The binder covered a largely helical face of CcbP, a calcium-binding protein from the bacterium Anabaena. Methionine, tyrosine and leucine side chains gave this surface a nonpolar middle, and aspartates and glutamates lined its edges. The binder was a nanobody, changed by a script at one or two positions at a time. All structures and binding effects described here were predicted by computation, and none was measured.

Target sequence: MENKKIQQTNKSREKRIYDEIIVDCYDEIEQMMGWWYYLDNTLKFPFTAKCIKTKNISPLKIGETVKAIGMGALEDCESDMFVIIEWCGRKLGVPFAQLEPAKSHTQAGQVAEDWRYWSRH

Starting nanobody: QVQLQESGGGLVQPGGSLRLSCAASGLTSSTDAVGWFRQAPGKEREFVAMIANYLGRTDYADSVKGRFTISRDNGKNTVYLQMDSLKPEDTAVYYCAAFRMIGYRRVSASNVDSWGQGTQVTVSS

Co-folded model of the target and the binder:
Amino acid sequence: MENKKIQQTNKSREKRIYDEIIVDCYDEIEQMMGWWYYLDNTLKFPFTAKCIKTKNISPLKIGETVKAIGMGALEDCESDMFVIIEWCGRKLGVPFAQLEPAKSHTQAGQVAEDWRYWSRH
Amino acid sequence: QVQLQESGGGLVQPGGSLRLSCAASGLTSSTDAVGWFRQAPGKEREFVAMIANYLGRTDYADSVKGRFTISRDNGKNTVYLQMDSLKPEDTAVYYCAAFRMIGYRRVSASNVDSWGQGTQVTVSS
């Protein structure tokens, strides 16, 4: 029963990705542009998020709360999606996959799950 | 403030060519692309062509592919639409538009942030 629920959730997520996010994208660069434009329009910056995984490129520790203030530049997001955060009085880009938006930002939470799902596969 | 000024419209015979120009100023960081829409009498505005800021990637409506070419000057202040092999059904007011993309190749009149005044193109024998 739980496995069927997970499968239905992933089918819905894949439909959203292929029908809305990367529709009419013909190569990998276009797919990343599709994700970037979609994230830029749907995340509704600024929002509070929590670090949920570590990455060698990022100084964040699991459990840290940050304020996401914008997308990283498109040219910097050709291989991964980065968001700009305020951290220790400075601005830096961190992988979006590393962040879980606060529950008050329901759409951002769904989009974060969609991106983590896509970027794993 | 964003200002878009079209020029180059006119009357042309079927099979002829025209080149439209759009002088753009005041574009903001929220502008993802500049392009062209058109509106024939009694119809909705429809997408024609766009050139994205990033990598200069282009896209066209199916009805104009292979006949129309969008381009941009080196200073990126002027966008051109070269229209070849014109047909009577290309008759319309052509509008320059600055818009935010909500997904790659996902454009509609409702996503346009700024419109030009329009320039008439008439293809008639």
């Amino acid at each position: 029963m739980e496995n069927k629920k997970i499968q239905q959730t992933n089918k819905s997520r894949e439909k959203r990705i292929y029908d809305e996010i990367i529709v009419d994208c013909y190569d990998e660069i276009e797919q990343m542009m599709g994700w970037w434009y979609y994230l830029d329009n749907t995340l509704k910056f600024p929002f509070t998020a929590k670090c949920i995984k570590t990455k060698n490129i990022s100084p964040l520790k699991i459990g840290e709360t940050v304020k996401a203030i914008g997308m990283g530049a498109l040219e910097d997001c050709e291989s991964d999606m980065f968001v700009i955060i305020e951290w220790c009085g400075r601005k830096l880009g961190v992988p979006f996959a590393q962040l879980e938006p606060a529950k008050s930002h329901t759409q951002a939470g769904q989009v974060a799950e969609d991106w983590r799902y896509w970027s794993r596969h | 403030q964003v200002q878009l000024q079209e020029s180059g419209g006119g009357l042309v015979q079927p099979g002829g060519s025209l080149r439209l120009s759009c002088a753009a100023s005041g574009l903001t960081s929220s502008t993802d692309a500049v392009g062209w829409f058109r509106q024939a009498p009694g119809k909705e505005r429809e997408f024609v062509a766009m050139i994205a800021n990033y990598l200069g990637r282009t896209d066209y409506a199916d009805s104009v592919k292979g006949r129309f070419t969008i381009s941009r000057d080196n200073g990126k202040n002027t966008v051109y639409l070269q229209m070849d092999s014109l047909k009577p059904e290309d008759t319309a007011v052509y509008y320059c538009a600055a818009f935010r993309m909500i997904g790659y190749r996902r454009v509609s009149a409702s996503n346009v942030d700024s419109w030009g005044q329009g320039t008439q193109v008439t293809v008639s024998s």

Residues are numbered sequentially along each chain, not by an antibody scheme. The starting design, which served as the first running best, touched the target with all three of its binding loops, CDR1, CDR2 and CDR3.

The first design changed Ile102→Arg in CDR3 and was predicted to bind worse than the start. The isoleucine had rested against target Asn41, whereas the arginine variant could not be placed on the target with confidence. A positive charge might seem suited to an acidic surface, but this spot may have favored a compact, nonpolar side chain.

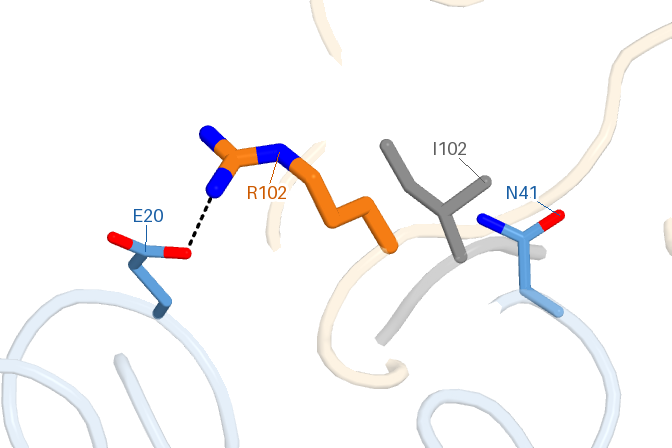
Ile102→Arg is shown with target Glu20 and Asn41, with the old side chain in gray, the new one in orange and the target's residues in blue. Throughout, dashed lines are the polar contacts of just the one model drawn; a bond that most other predictions lack is treated as absent in the text.

With Tyr54→His in CDR2 and Gly103→Tyr in CDR3, computed binding went down. Tyr54 had lain against target Met33, Leu74, Glu75 and Glu78 and hydrogen-bonded to Glu78, while Gly103 had only grazed target Gly34 and Tyr37. No reliable complex emerged. Histidine may have been too short to do both of the tyrosine's jobs, or the ring at 103 may have crowded the helix; the pairing left this open.

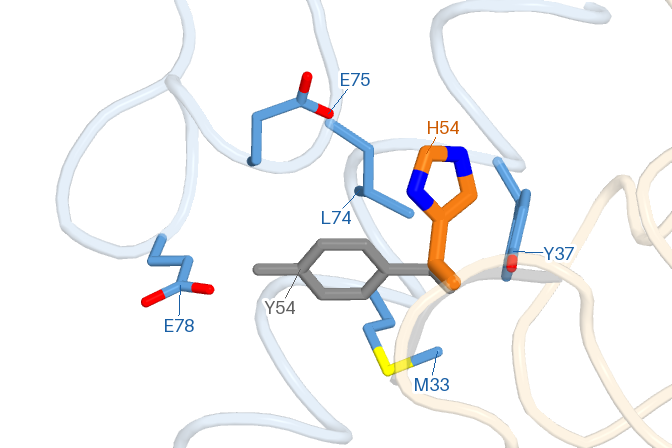
Tyr54→His, laid onto the earlier design's pose, is shown with target Met33, Tyr37, Leu74, Glu75 and Glu78.

Asp32→Tyr, in CDR1, made the nanobody less likely to bind, by the model. The aspartate had packed against target Tyr37. Two aromatic rings can stack well, but the variant's position on the target was too uncertain to show any such pairing, and the contacts did not explain the loss.

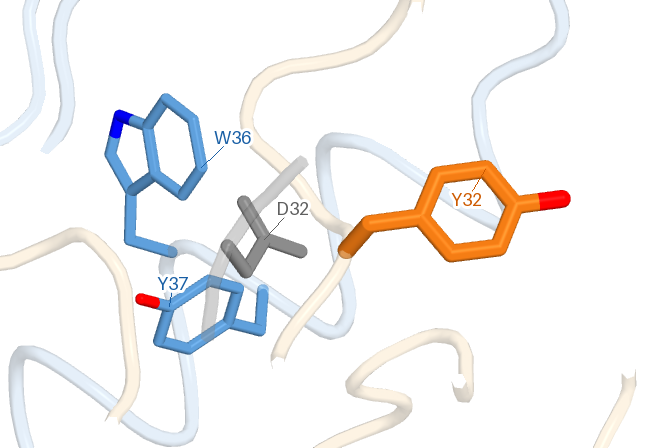
Asp32→Tyr is shown beside target Trp36 and Tyr37.

A design carrying Phe99→Trp in CDR3 was predicted to bind better and became the running best. Neither ring made lasting contact with the target, but the residues nearby shifted. Binder Arg100 gained a salt bridge to target Asp40. Binder Arg105 left target Asp24 and Tyr26, packed on Val23 instead and hydrogen-bonded to the backbone of Glu20. The larger ring probably acted indirectly, by altering how the loop sat.

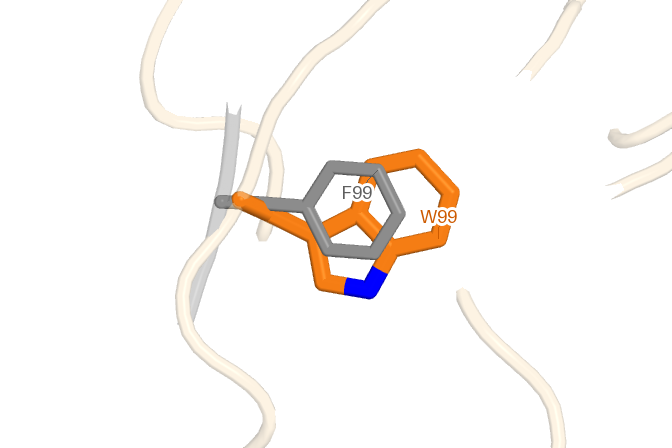
Phe99→Trp is shown, with no target residue close enough to be drawn.

On the Trp99 background, Tyr104→Leu and Arg105→Tyr in CDR3 sent computed binding sharply down. Tyr104 had spread across target Cys25, Glu30 and Met33, and Arg105 had held its new contacts with Glu20 and Val23. The model found no convincing fit for the variant. Losing a broad ring could have been responsible, as could losing a positive charge beside an acidic stretch.

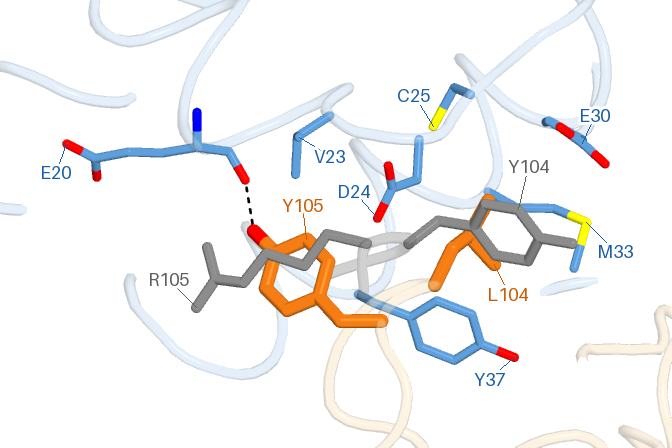
Tyr104→Leu and Arg105→Tyr are shown with target Glu20, Val23, Asp24, Cys25, Glu30, Met33 and Tyr37.

The pair Tyr54→Leu and Gly103→Phe was predicted to bind far worse than the running best. Leucine could offer a nonpolar surface to target Met33 and Leu74, but no hydrogen bond to Glu78. Phenylalanine put a ring where glycine had just brushed target Gly34, Tyr37 and Tyr38. The complex was again poorly defined, and since both positions had again changed together, neither could be singled out.

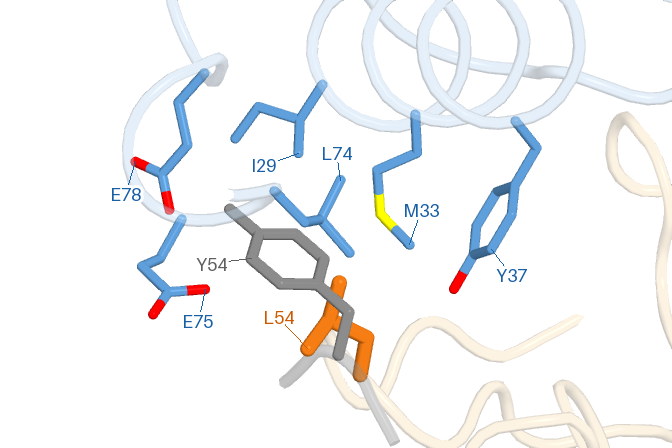
Tyr54→Leu is shown with target Ile29, Met33, Tyr37, Leu74, Glu75 and Glu78.

Met101→Trp with Arg105→Leu, both in CDR3, left the nanobody much less likely to bind, by the model. The flexible methionine had leaned on target Tyr37, where a rigid tryptophan may have fitted poorly. Leucine, for its part, had no side-chain donor to replace the arginine's hydrogen bond to the backbone of target Glu20. These remained guesses, because the variant did not settle into a dependable arrangement.

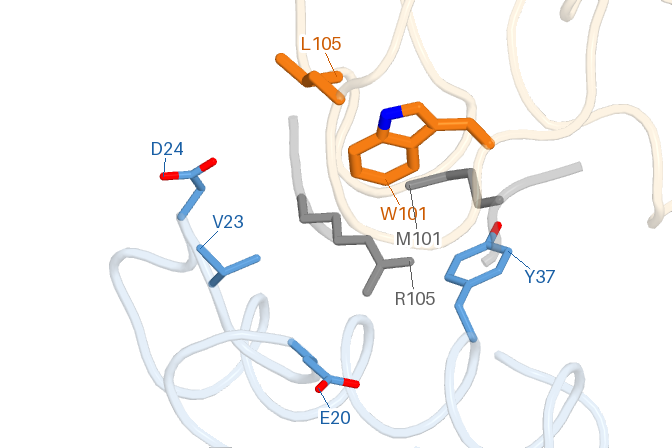
Met101→Trp and Arg105→Leu are shown with target Glu20, Val23, Asp24 and Tyr37.

Computed binding fell steeply for Arg57→His in CDR2 together with Gly103→Thr. Arg57 had formed salt bridges with target Asp27 and Glu30 and packed along Ile29, Glu30 and Met33. Histidine, shorter and mostly uncharged, was a poor chemical substitute, though its contacts could not be read from the uncertain structure. Every design replacing Gly103 had now fared worse, perhaps for lack of room, but each had also altered a substantial contact elsewhere.

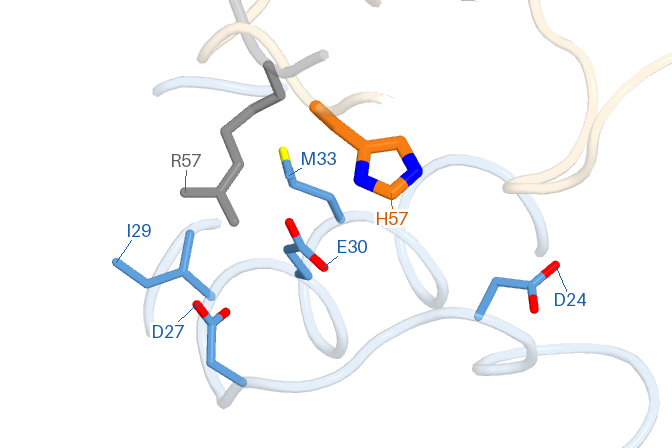
Arg57→His is shown with target Asp24, Asp27, Ile29, Glu30 and Met33.

Tyr104→Arg, made alone, was predicted to bind far worse. The tyrosine's packing on target Cys25, Glu30 and Met33 gave way to no trustworthy placement at all. This design isolated position 104 and suggested that the site wanted tyrosine's particular shape and chemistry more than a positive charge, even with Glu30 alongside.

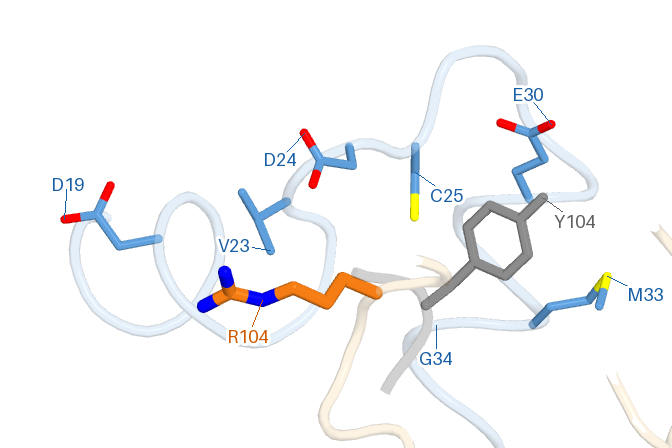
Tyr104→Arg is shown with target Asp19, Val23, Asp24, Cys25, Glu30, Met33 and Gly34.

After Asp32→Leu in CDR1 and Arg106→Ser in CDR3, the nanobody was far less likely to bind, by the model. Asp32 had sat against target Tyr37, and Arg106 had only skimmed target Asp24. How the variant would dock was unclear, and those modest contacts did not account for so large a drop. A hydrophobic residue at 32 may have been unwelcome, or the lost positive charge may have mattered.

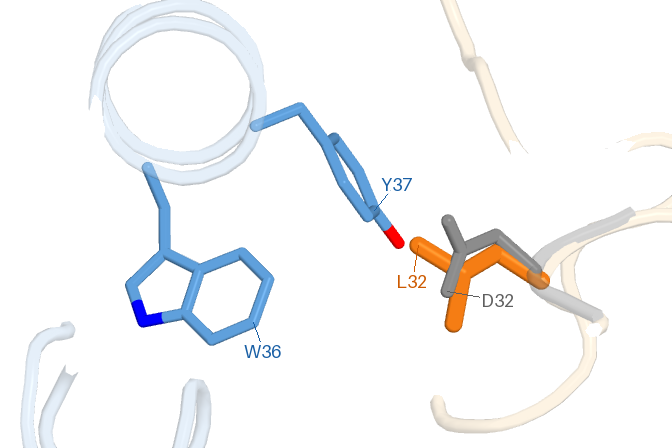
Asp32→Leu, laid onto the earlier design's pose, is shown with target Trp36 and Tyr37.

Arg100→Lys and Asn111→Asp in CDR3 raised computed binding, and this design became the running best. Lysine kept the salt bridge to target Asp40 and traded the arginine's hydrogen bond to that residue's backbone for one to Asn41. Position 111 stayed clear of the target. Elsewhere, binder Tyr104 reached target Tyr37, and binder Tyr54 gained a hydrogen bond to the backbone of Glu75 while losing its packing on Glu78. Binder Arg57 left target Asp27 and Ile29 and bonded to the backbone of Asp24. Lysine appeared to suit the Asp40 site, but the gain could not be assigned to either change alone.

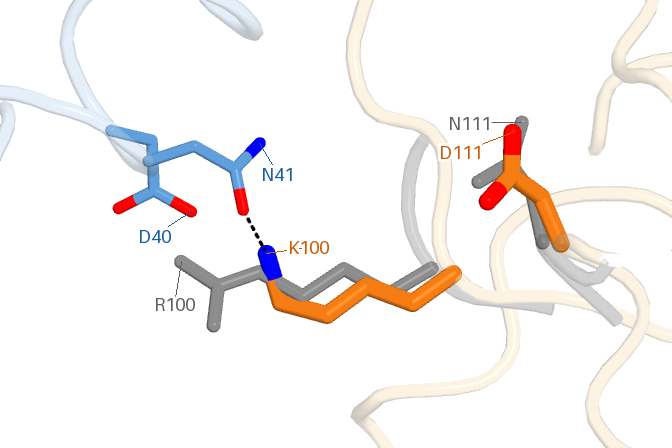
Arg100→Lys and Asn111→Asp are shown with target Asp40 and Asn41.

Built on Trp99, Lys100 and Asp111, the design with Tyr54→Asn and Tyr104→Phe was predicted to bind much worse, and its orientation on the target was unresolved. Asparagine lacked the ring that had covered target Met33, Leu74 and Glu75, and the length to bond easily to Glu78. Phenylalanine removed only a hydroxyl from the residue lying on target Glu30, Met33 and Tyr37. The change at 54 was chemically the larger, but a role for that hydroxyl could not be excluded.

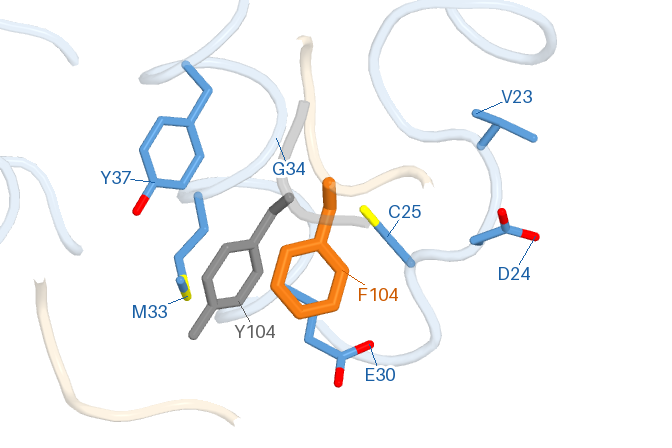
Tyr104→Phe is shown with target Val23, Asp24, Cys25, Glu30, Met33, Gly34 and Tyr37.

Thr31→Ser and Asp32→Arg in CDR1 made the nanobody more likely to bind, by the model, and were carried into the running best. Ser31 packed on target Trp36, where the threonine had made no consistent contact, while Arg32 gave up the aspartate's contact with Tyr37. Binder Ser30 gained a hydrogen bond to target Glu75, and binder Tyr104 extended onto Asp24 and Cys25. In exchange, the binder lost the hydrogen bonds from Tyr54 to the Glu75 backbone and from Lys100 to Asn41, along with Arg105's packing on Val23. The smaller serine may have let the loop approach, and the charge reversal may have suited the acidic target at a distance; the two effects were not separated.

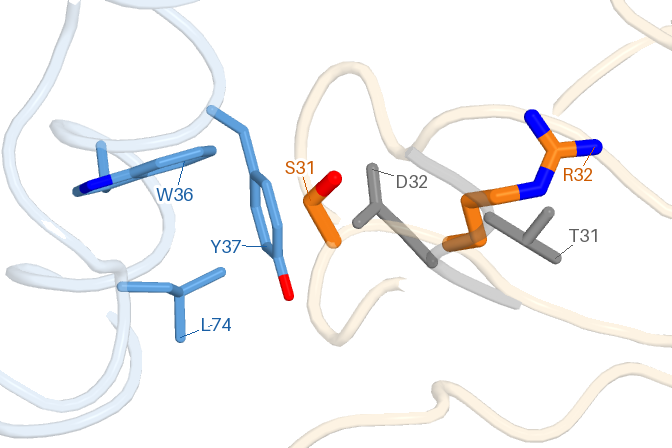
Thr31→Ser and Asp32→Arg, with the old binder laid onto the new pose, are shown with target Trp36, Tyr37 and Leu74.

For Ser31→Tyr, computed binding went down by a wide margin. The serine had tucked against target Trp36, and with tyrosine the model produced no credible complex. Since this was the only change, the likeliest reading was that the space beside Trp36 was too tight for a ring.

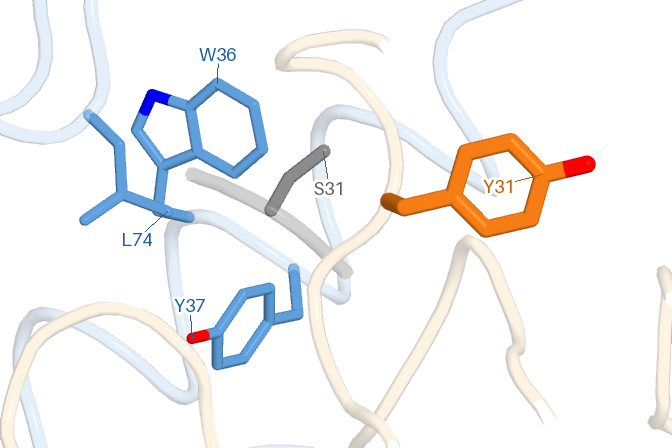
Ser31→Tyr, laid onto the earlier design's pose, is shown with target Trp36, Tyr37 and Leu74.

Val34→Ala in CDR1 with Leu55→Arg in CDR2 left predicted binding about the same, and the running best stood. Position 34 did not engage the target in either form. Leu55 had been in faint contact with target Ile29, Met33 and Glu78, whereas Arg55 packed on Ile29 and formed a salt bridge with Glu78. Binder Arg105 also returned to target Val23. The added contacts brought no clear benefit, perhaps because an exposed salt bridge gains little in water, or because the alanine offset it.

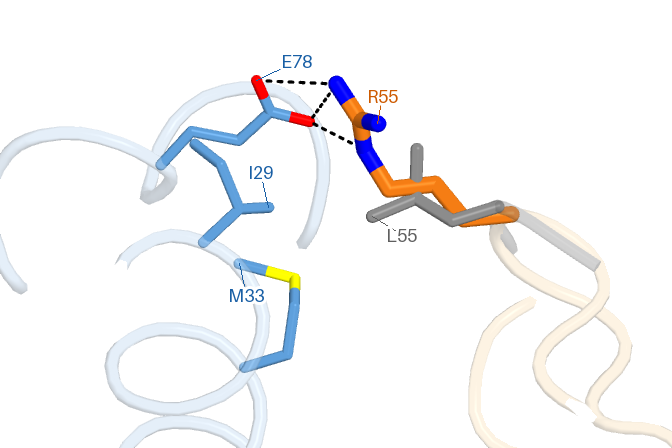
Leu55→Arg is shown with target Ile29, Met33 and Glu78.

The best design overall combined Thr31→Ser, Asp32→Arg, Phe99→Trp, Arg100→Lys and Asn111→Asp. It was predicted to bind far better than the start, and its interface was modelled with confidence.

Final nanobody: QVQLQESGGGLVQPGGSLRLSCAASGLTSSSRAVGWFRQAPGKEREFVAMIANYLGRTDYADSVKGRFTISRDNGKNTVYLQMDSLKPEDTAVYYCAAWKMIGYRRVSASDVDSWGQGTQVTVSS

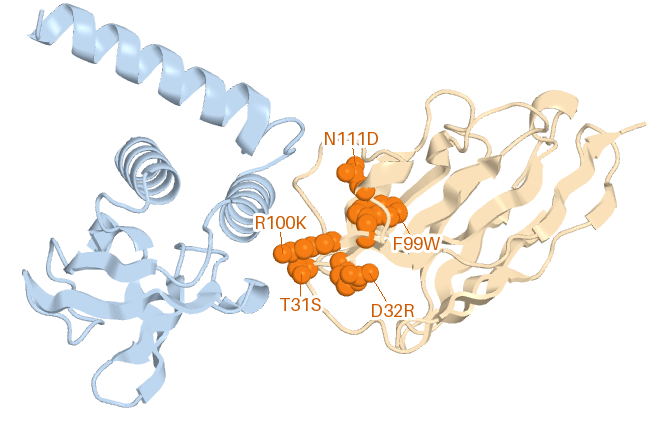
The whole final complex is shown, with the target in pale blue, the binder in pale orange and the side chains that differ from the start as orange spheres.

The predictions favored a binder that covered the nonpolar middle of this surface with tyrosines and met its acidic rim with well-placed positive charges. Binder Tyr104 lay across target Asp24, Cys25, Glu30, Met33 and Tyr37, and binder Tyr54 covered Met33, Leu74 and Glu75 while hydrogen-bonding to Glu78. Binder Met101 packed on target Tyr37, with its backbone bonded to Asn41. At the rim, binder Arg57 paired with target Glu30 and bonded to the Asp24 backbone, and binder Lys100 paired with Asp40. In CDR1, small polar residues fitted, with Ser30 bonded to target Glu75 and Ser31 against Trp36. Tryptophan was favored at binder position 99, although it made no steady contact.

The clearest things to avoid, each tested alone, were tyrosine at binder positions 31 and 32 and arginine at 102 and 104, so positive charge was not welcome everywhere. On the weaker evidence of paired changes, the predictions also favored keeping Tyr54, Arg57, Met101, Arg105 and Arg106, and leaving Gly103 without a side chain.